# Refining a nanobody against a DUF1798 domain-containing protein

Target, a DUF1798 domain-containing protein: MLSKENLDLKTYNEKLLRLNEEAESYYINQVRKEGYEPDFFGVVKPFADRVKETSENWKPLAEAFVLKTKPKHLYPIQITHTFDNLEVVAIKSFYPKTGLKKQIETFKSVAFVLNQLNQLLDEEQDTTHH

Starting nanobody, numbered sequentially along the chain: DVQLVESGGGVVQPGGSLRLSCVASGYDSSFAFVGWYRQAPGKEREKVAHIVIGVIIFYADSAKGRFTISRDESKNTVYLQMNSLRPEDTAAYYCRAYSSSTDADYWGQGTLVTVSS

Co-folded model of the target and the binder:
């Protein structure tokens, strides 16, 4: 059974995964269409506020988890980079002038770390149950 | 307090140019959003151009190719260079800024642009 902190971390981590996927889907399927007009105050800012709130709760828990468990392939610097990339995702995903290749790489980088963290949390849960 | 003050409006003939300035007084220039809107008599206020996180620029269709938004961080100033002006550009032009550090949305009082022969 996960600790309270690890349950909260898993909840925030999964929410960030969904937000990152939403941003990627919207970027590819809506933002890049001809005739698209960004709506900063109606769409971008509310989305960015949700990402900011979730990522600010996520970061200290993710850092603490990585420092405590010291997993082989996930380091504290990757938590910091993912936090920074989520701020980019929250805004740049809604603007078509962002280069497609770089933006897709950013979505992938964020997803890689969040999925790795979910996998580590699932492993911790399985170990604790036994 | 942050105050936005627009200037540079005036009367100009069709085909002319004007440069609008919006000076933000009294604080830190890290606006997540700065932009220009306009409102013609009897019409709703509409977007003209904006800059997000200091680097991402958007232009409304009516402004593309004729207007240029820019900023000078050292002067806390946002500019709108308007070229090839037309009578339909006649409007009150307003500066807007949003500060993420104070979570505050600011509007200027506007500057009038009149394009007529």

All structures and outcomes here are model predictions, and none has been tested experimentally.

## Round 1: phenylalanine 58 to lysine, arginine 96 to leucine

After the binder's phenylalanine 58 changes to lysine and arginine 96 to leucine, predicted affinity is far lower. In the template, the best design so far, Phe58 in CDR2 rests on the target's Glu37 and Pro38, and Arg96 in CDR3 on its Phe41. The variant has no reliable pose, so either loss could be responsible. The template stays.

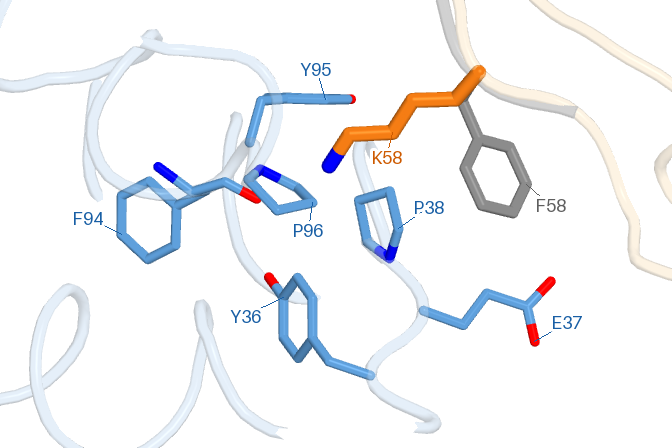
Phenylalanine 58 to lysine, laid onto the template's pose near target Glu37, Pro38 and Tyr95, with the old side chain gray, the new one orange and target residues blue. These views use one predicted model apiece and draw its polar contacts as dashes; some don't hold up in repeat predictions, and the text doesn't count them.

## Round 2: isoleucine 56 to tyrosine, tyrosine 98 to valine

Changing isoleucine 56 to tyrosine and tyrosine 98 to valine gives no real predicted change from the template, which is retained. In CDR2, Tyr56 keeps the isoleucine's contacts with target Lys92 and Tyr95 and adds Ile91. In CDR3, the shorter Val98 still meets target Phe41 but no longer Lys45. The binder's Lys47 loses its hydrogen bond to the target's Pro38 backbone, and its Asp103 approaches the like-charged target Asp49. Gains and losses may cancel.

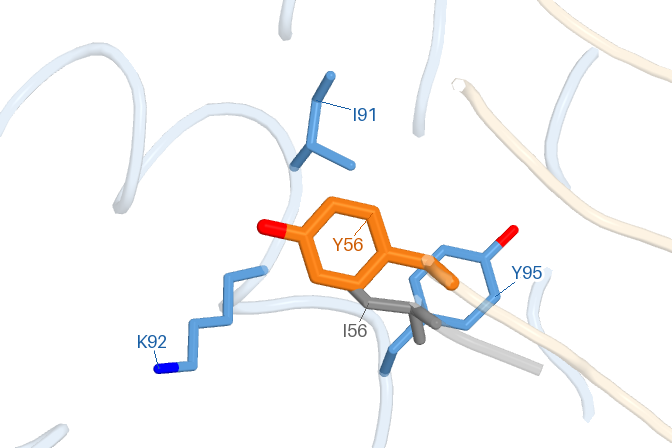
Isoleucine 56 to tyrosine, with target Ile91, Lys92 and Tyr95.

## Round 3: phenylalanine 33 to histidine, phenylalanine 58 to isoleucine

Assuming the binder changes phenylalanine 33 to histidine and phenylalanine 58 to isoleucine, the modelled complex is far less stable, so neither is kept. Phe33 in CDR1 lies against the target's Phe40 and Phe41, a greasy patch that may suit polar histidine poorly. However, the ring beside target Pro38 also goes, and no dependable pose separates the effects.

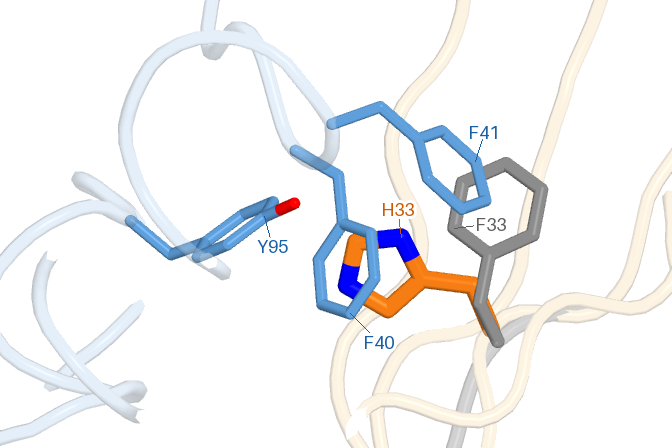
Phenylalanine 33 to histidine, laid onto the template's pose near target Phe40 and Phe41.

## Round 4: phenylalanine 33 to valine, isoleucine 56 to valine

After phenylalanine 33 and isoleucine 56 both become valine, predicted affinity is far lower, and the template stands. The variant cannot be placed with confidence. Trimming Ile56 beside target Lys92 and Tyr95 removes just one carbon, so the likelier cause is losing the Phe33 ring against target Phe40 and Phe41.

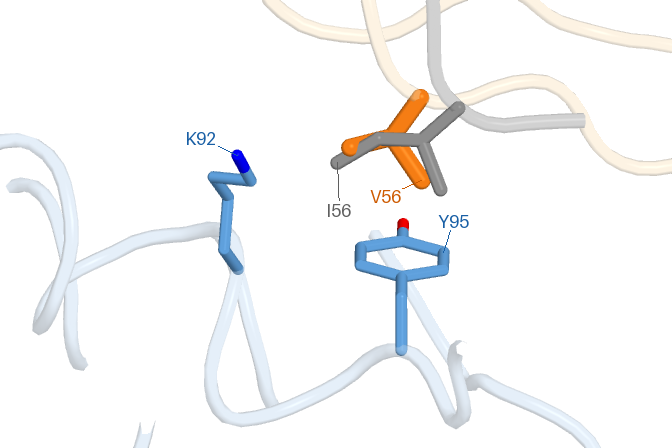
Isoleucine 56 to valine, with target Lys92 and Tyr95.

## Round 5: isoleucine 56 to phenylalanine, tyrosine 98 to leucine

Changing isoleucine 56 to phenylalanine and tyrosine 98 to leucine is a large predicted regression, and both are dropped. The original residues meet target Lys92 and Tyr95, and Phe41 and Lys45, respectively, while the variant finds no convincing pose. Similar replacements were tolerated in round 2, and the contacts do not explain the difference.

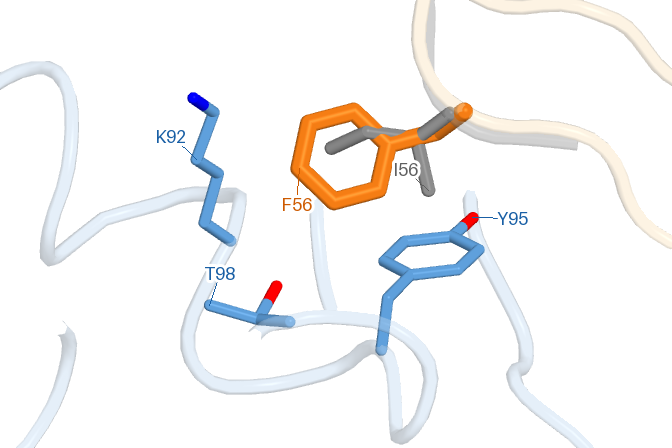
Isoleucine 56 to phenylalanine, laid onto the template's pose near target Lys92, Tyr95 and Thr98.

## Round 6: alanine 32 to leucine, phenylalanine 58 to serine

Assuming the binder changes alanine 32 to leucine and phenylalanine 58 to serine, the modelled complex is more stable. Ala32 in CDR1 only grazes target Phe40, whereas leucine's longer hydrocarbon chain settles against Phe40 and Ile91. Ser58 trades the ring's contacts with target Glu37 and Pro38 for Tyr95. Better hydrophobic filling is a plausible cause, though either replacement could contribute. Both enter the template.

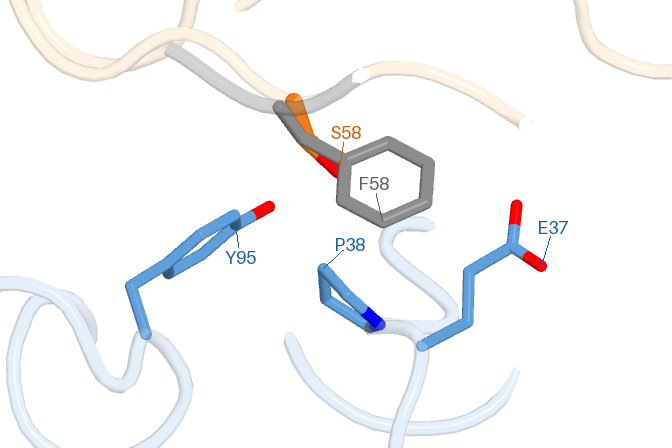
Phenylalanine 58 to serine, with target Glu37, Pro38 and Tyr95.

## Round 7: isoleucine 53 to phenylalanine, isoleucine 56 to tryptophan

After isoleucine 53 changes to phenylalanine and isoleucine 56 to tryptophan, predicted affinity is lower. Ile53 in CDR2 sits against target Ile91 and Lys92, but Phe53 makes no lasting contact. Trp56 keeps target Lys92 and Tyr95 and adds Lys97 and Thr98, while the binder's Asp105 gains target Phe41. The bulky rings may fit this loop poorly despite the added contacts. Neither is kept.

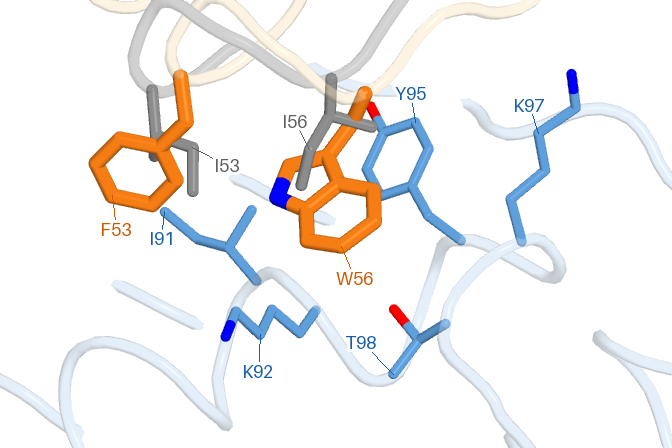
Isoleucine 53 to phenylalanine and isoleucine 56 to tryptophan, with target Ile91, Lys92, Tyr95, Lys97 and Thr98.

## Round 8: histidine 50 to phenylalanine, isoleucine 57 to threonine

Changing histidine 50 to phenylalanine and isoleucine 57 to threonine is a large predicted regression, leaving the template as it is. His50 in CDR2 touches and hydrogen-bonds to target Tyr95, a bond phenylalanine's side chain cannot make. Neighboring Ile57 bonds to target Lys97 through its backbone, which threonine could also do. This points toward His50, although no trustworthy pose is available to check.

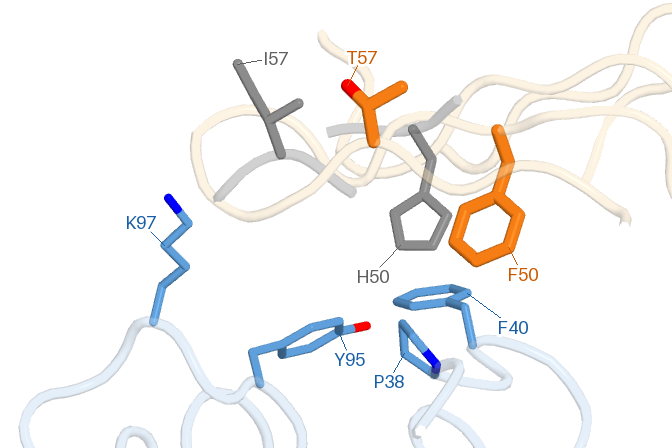
Histidine 50 to phenylalanine and isoleucine 57 to threonine, with target Pro38, Phe40, Tyr95 and Lys97.

## Round 9: isoleucine 56 to proline, serine 99 to asparagine

Assuming the binder changes isoleucine 56 to proline and serine 99 to asparagine, the modelled complex is more stable, and both carry forward. Pro56 only brushes target Tyr95 and Pro96. The binder's Val55 takes over the contacts with target Lys92 and Tyr95, while its Ile53 leaves target Ile91 and Lys92. Proline restricts the backbone and may favor this rearranged CDR2. Position 99 in CDR3 has no steady contact before or after, but an indirect contribution remains possible.

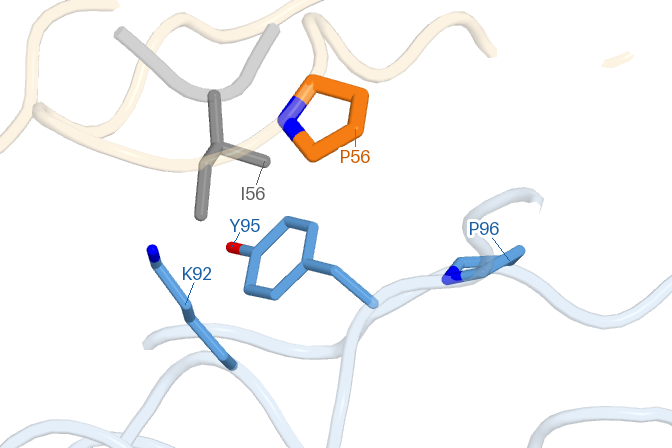
Isoleucine 56 to proline, with target Lys92, Tyr95 and Pro96.

## Round 10: phenylalanine 33 to tryptophan, aspartate 103 to glutamate

After phenylalanine 33 changes to tryptophan and aspartate 103 to glutamate, predicted affinity is far lower, so the template is unchanged. No reliable pose emerges. Tryptophan may crowd the site on target Phe40 and Phe41, or the longer glutamate may upset the salt bridge from Asp103 in CDR3 to target Lys45.

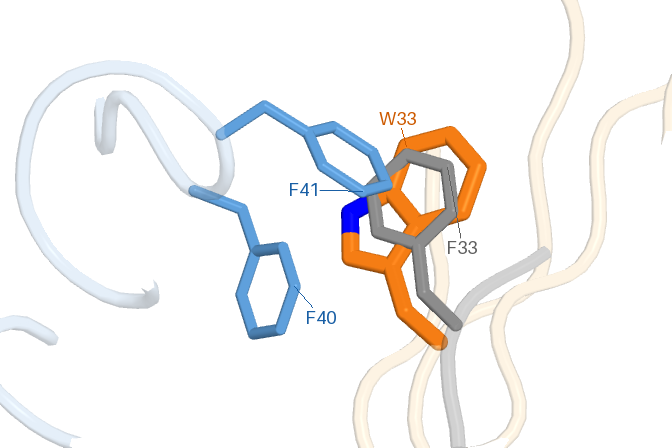
Phenylalanine 33 to tryptophan, with target Phe40 and Phe41.

## Round 11: serine 100 to arginine, aspartate 103 to asparagine

Changing serine 100 to arginine and aspartate 103 to asparagine is a predicted improvement, and both join the template. Ser100 in CDR3 has no steady partner. The long, positive Arg100 forms salt bridges with target Asp49 and Glu87, lies against Ala48 and hydrogen-bonds to its backbone. It also makes a backbone hydrogen bond with target Lys52, despite their like charges. Neutral Asn103 holds target Lys45 by a hydrogen bond in place of the salt bridge. Reaching the acidic pair probably helps, though the replacements are not tested separately.

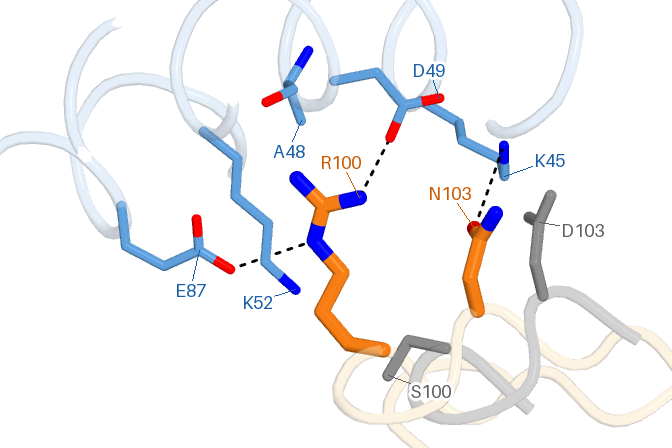
Serine 100 to arginine and aspartate 103 to asparagine, with target Lys45, Ala48, Asp49, Lys52 and Glu87.

## Round 12: tyrosine 59 to alanine, tyrosine 98 to arginine

Assuming the binder changes tyrosine 59 to alanine and tyrosine 98 to arginine, the modelled complex is far less stable. Tyr59 in CDR2 hardly meets target Glu37, but Tyr98 now covers target Phe40, Phe41 and Lys45. Arginine would put positive charge beside that lysine, while losing Tyr59 might unsettle the binder itself. With no credible pose, the cause stays open. Both are discarded.

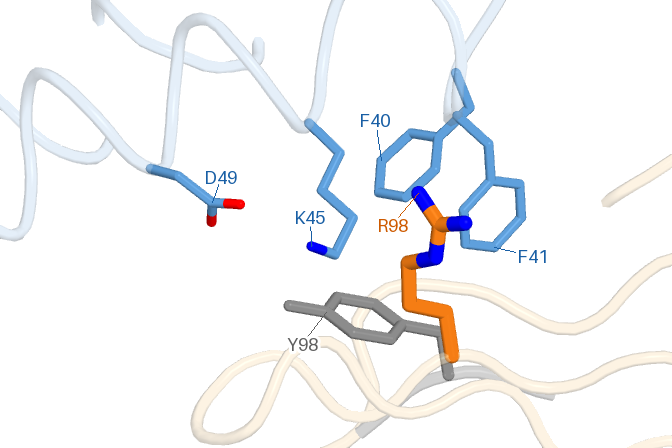
Tyrosine 98 to arginine, laid onto the template's pose near target Phe40, Phe41, Lys45 and Asp49.

## Round 13: proline 56 to tyrosine, aspartate 105 to threonine

After proline 56 changes to tyrosine and aspartate 105 to threonine, predicted affinity is lower, and the template stays. Tyr56 spreads over target Pro38, Tyr95, Pro96 and Lys97, well beyond proline's light touch. Thr105 in CDR3 meets target Phe41 more fully than aspartate does. However, the binder's Lys47 and His50 lose their hydrogen bonds to target Pro38 and Tyr95, and its Ser58 loses the contact it now has with Pro38. These losses may outweigh the added packing.

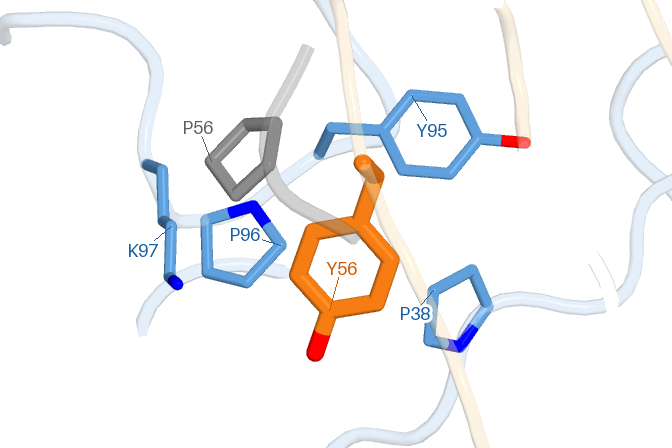
Proline 56 to tyrosine, with target Pro38, Tyr95, Pro96 and Lys97.

## Round 14: serine 58 to aspartate, arginine 100 to serine

Changing serine 58 to aspartate and arginine 100 to serine is a predicted regression, so neither is adopted. Asp58 stays on target Pro38 but brings negative charge near Glu37. Ser100 gives up the salt bridges to target Asp49 and Glu87 and merely skims Lys52. The binder's Lys47 and His50 hydrogen bonds also disappear. Either replacement could account for the decline.

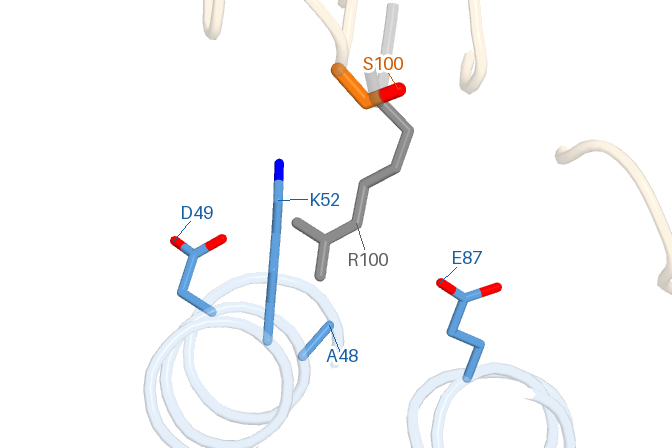
Arginine 100 to serine, with target Ala48, Asp49, Lys52 and Glu87.

## Round 15: leucine 32 to proline, proline 56 to leucine

Assuming the binder changes leucine 32 to proline and proline 56 to leucine, the modelled complex is less stable, and the template holds. Pro32 loses leucine's contact with target Phe40. Leu56 reaches target Lys92 and Tyr95, but the binder's Val55 lets go of them. The variant thus seems to sacrifice CDR1 packing for a mere exchange in CDR2.

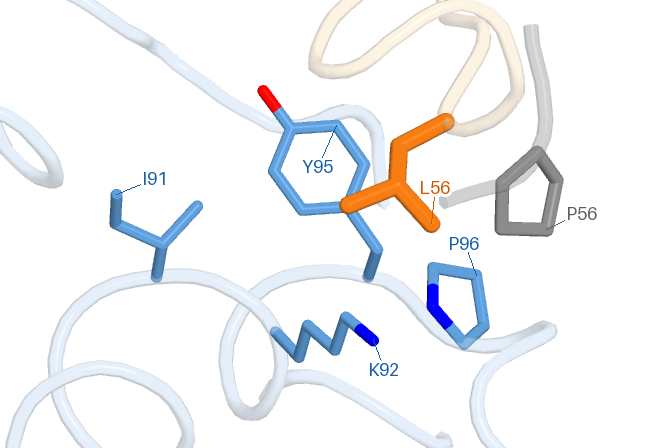
Proline 56 to leucine, with target Ile91, Lys92, Tyr95 and Pro96.

## Round 16: tyrosine 98 to phenylalanine, arginine 100 to lysine

After tyrosine 98 changes to phenylalanine and arginine 100 to lysine, predicted affinity is lower, and neither is kept. Phe98 preserves the contacts with target Phe40, Phe41 and Lys45, and the binder's Leu32 regains target Ile91. Lys100, though still positive, loses arginine's whole network. This suggests that bridging target Asp49 and Glu87 depends on arginine's broad guanidinium group as well as its charge.

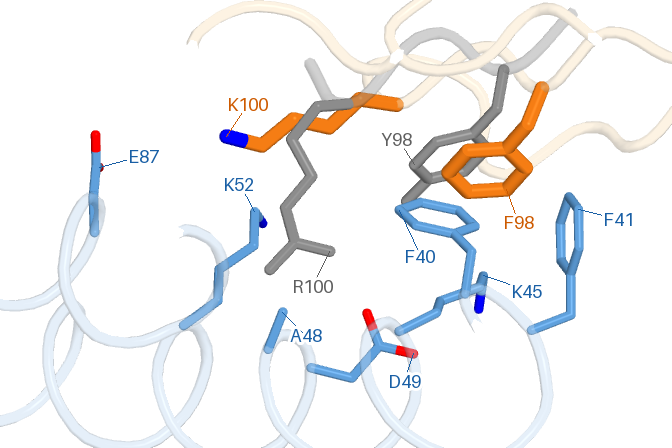
Tyrosine 98 to phenylalanine and arginine 100 to lysine, with target Phe40, Phe41, Lys45, Asp49 and Glu87.

## The resulting design

The best design is the template from round 11, carrying Leu32, Pro56, Ser58, Asn99, Arg100 and Asn103. It is predicted to bind far better than the starting nanobody, with a confidently modelled interface.

Final sequence: DVQLVESGGGVVQPGGSLRLSCVASGYDSSFLFVGWYRQAPGKEREKVAHIVIGVPISYADSAKGRFTISRDESKNTVYLQMNSLRPEDTAAYYCRAYNRSTNADYWGQGTLVTVSS

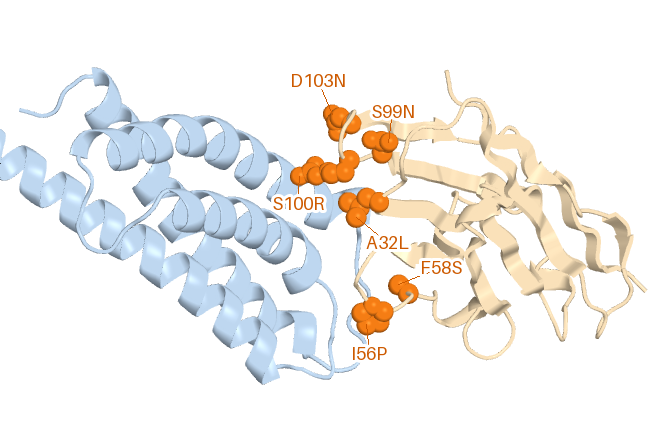
The final complex, with the target pale blue, the binder pale orange and side chains that differ from the start as orange spheres.

## What this target wants from a binder

The predictions favor hydrophobic cover for target Phe40 and Phe41, supplied by the binder's Leu32, Phe33, Val52, Tyr98 and the long side chain of Arg96. Every variant that replaces Phe33 fares far worse, although each carries a second replacement.

Around target Tyr95 and Lys92, they favor compact CDR2 residues: Val52 and Val55 for packing, Pro56 beside them, and His50 for a hydrogen bond to Tyr95. Target Pro38 is met by the binder's small Ser58 and a hydrogen bond from its framework Lys47. In CDR3, they favor arginine at 100 for target Asp49 and Glu87, alongside a polar partner for Lys45 such as Asn103.

The predictions discourage large rings at binder positions 53 and 56, proline at 32, aspartate at 58, arginine at 98, and serine or lysine at 100. Because replacements come in pairs, each of these preferences is an inference.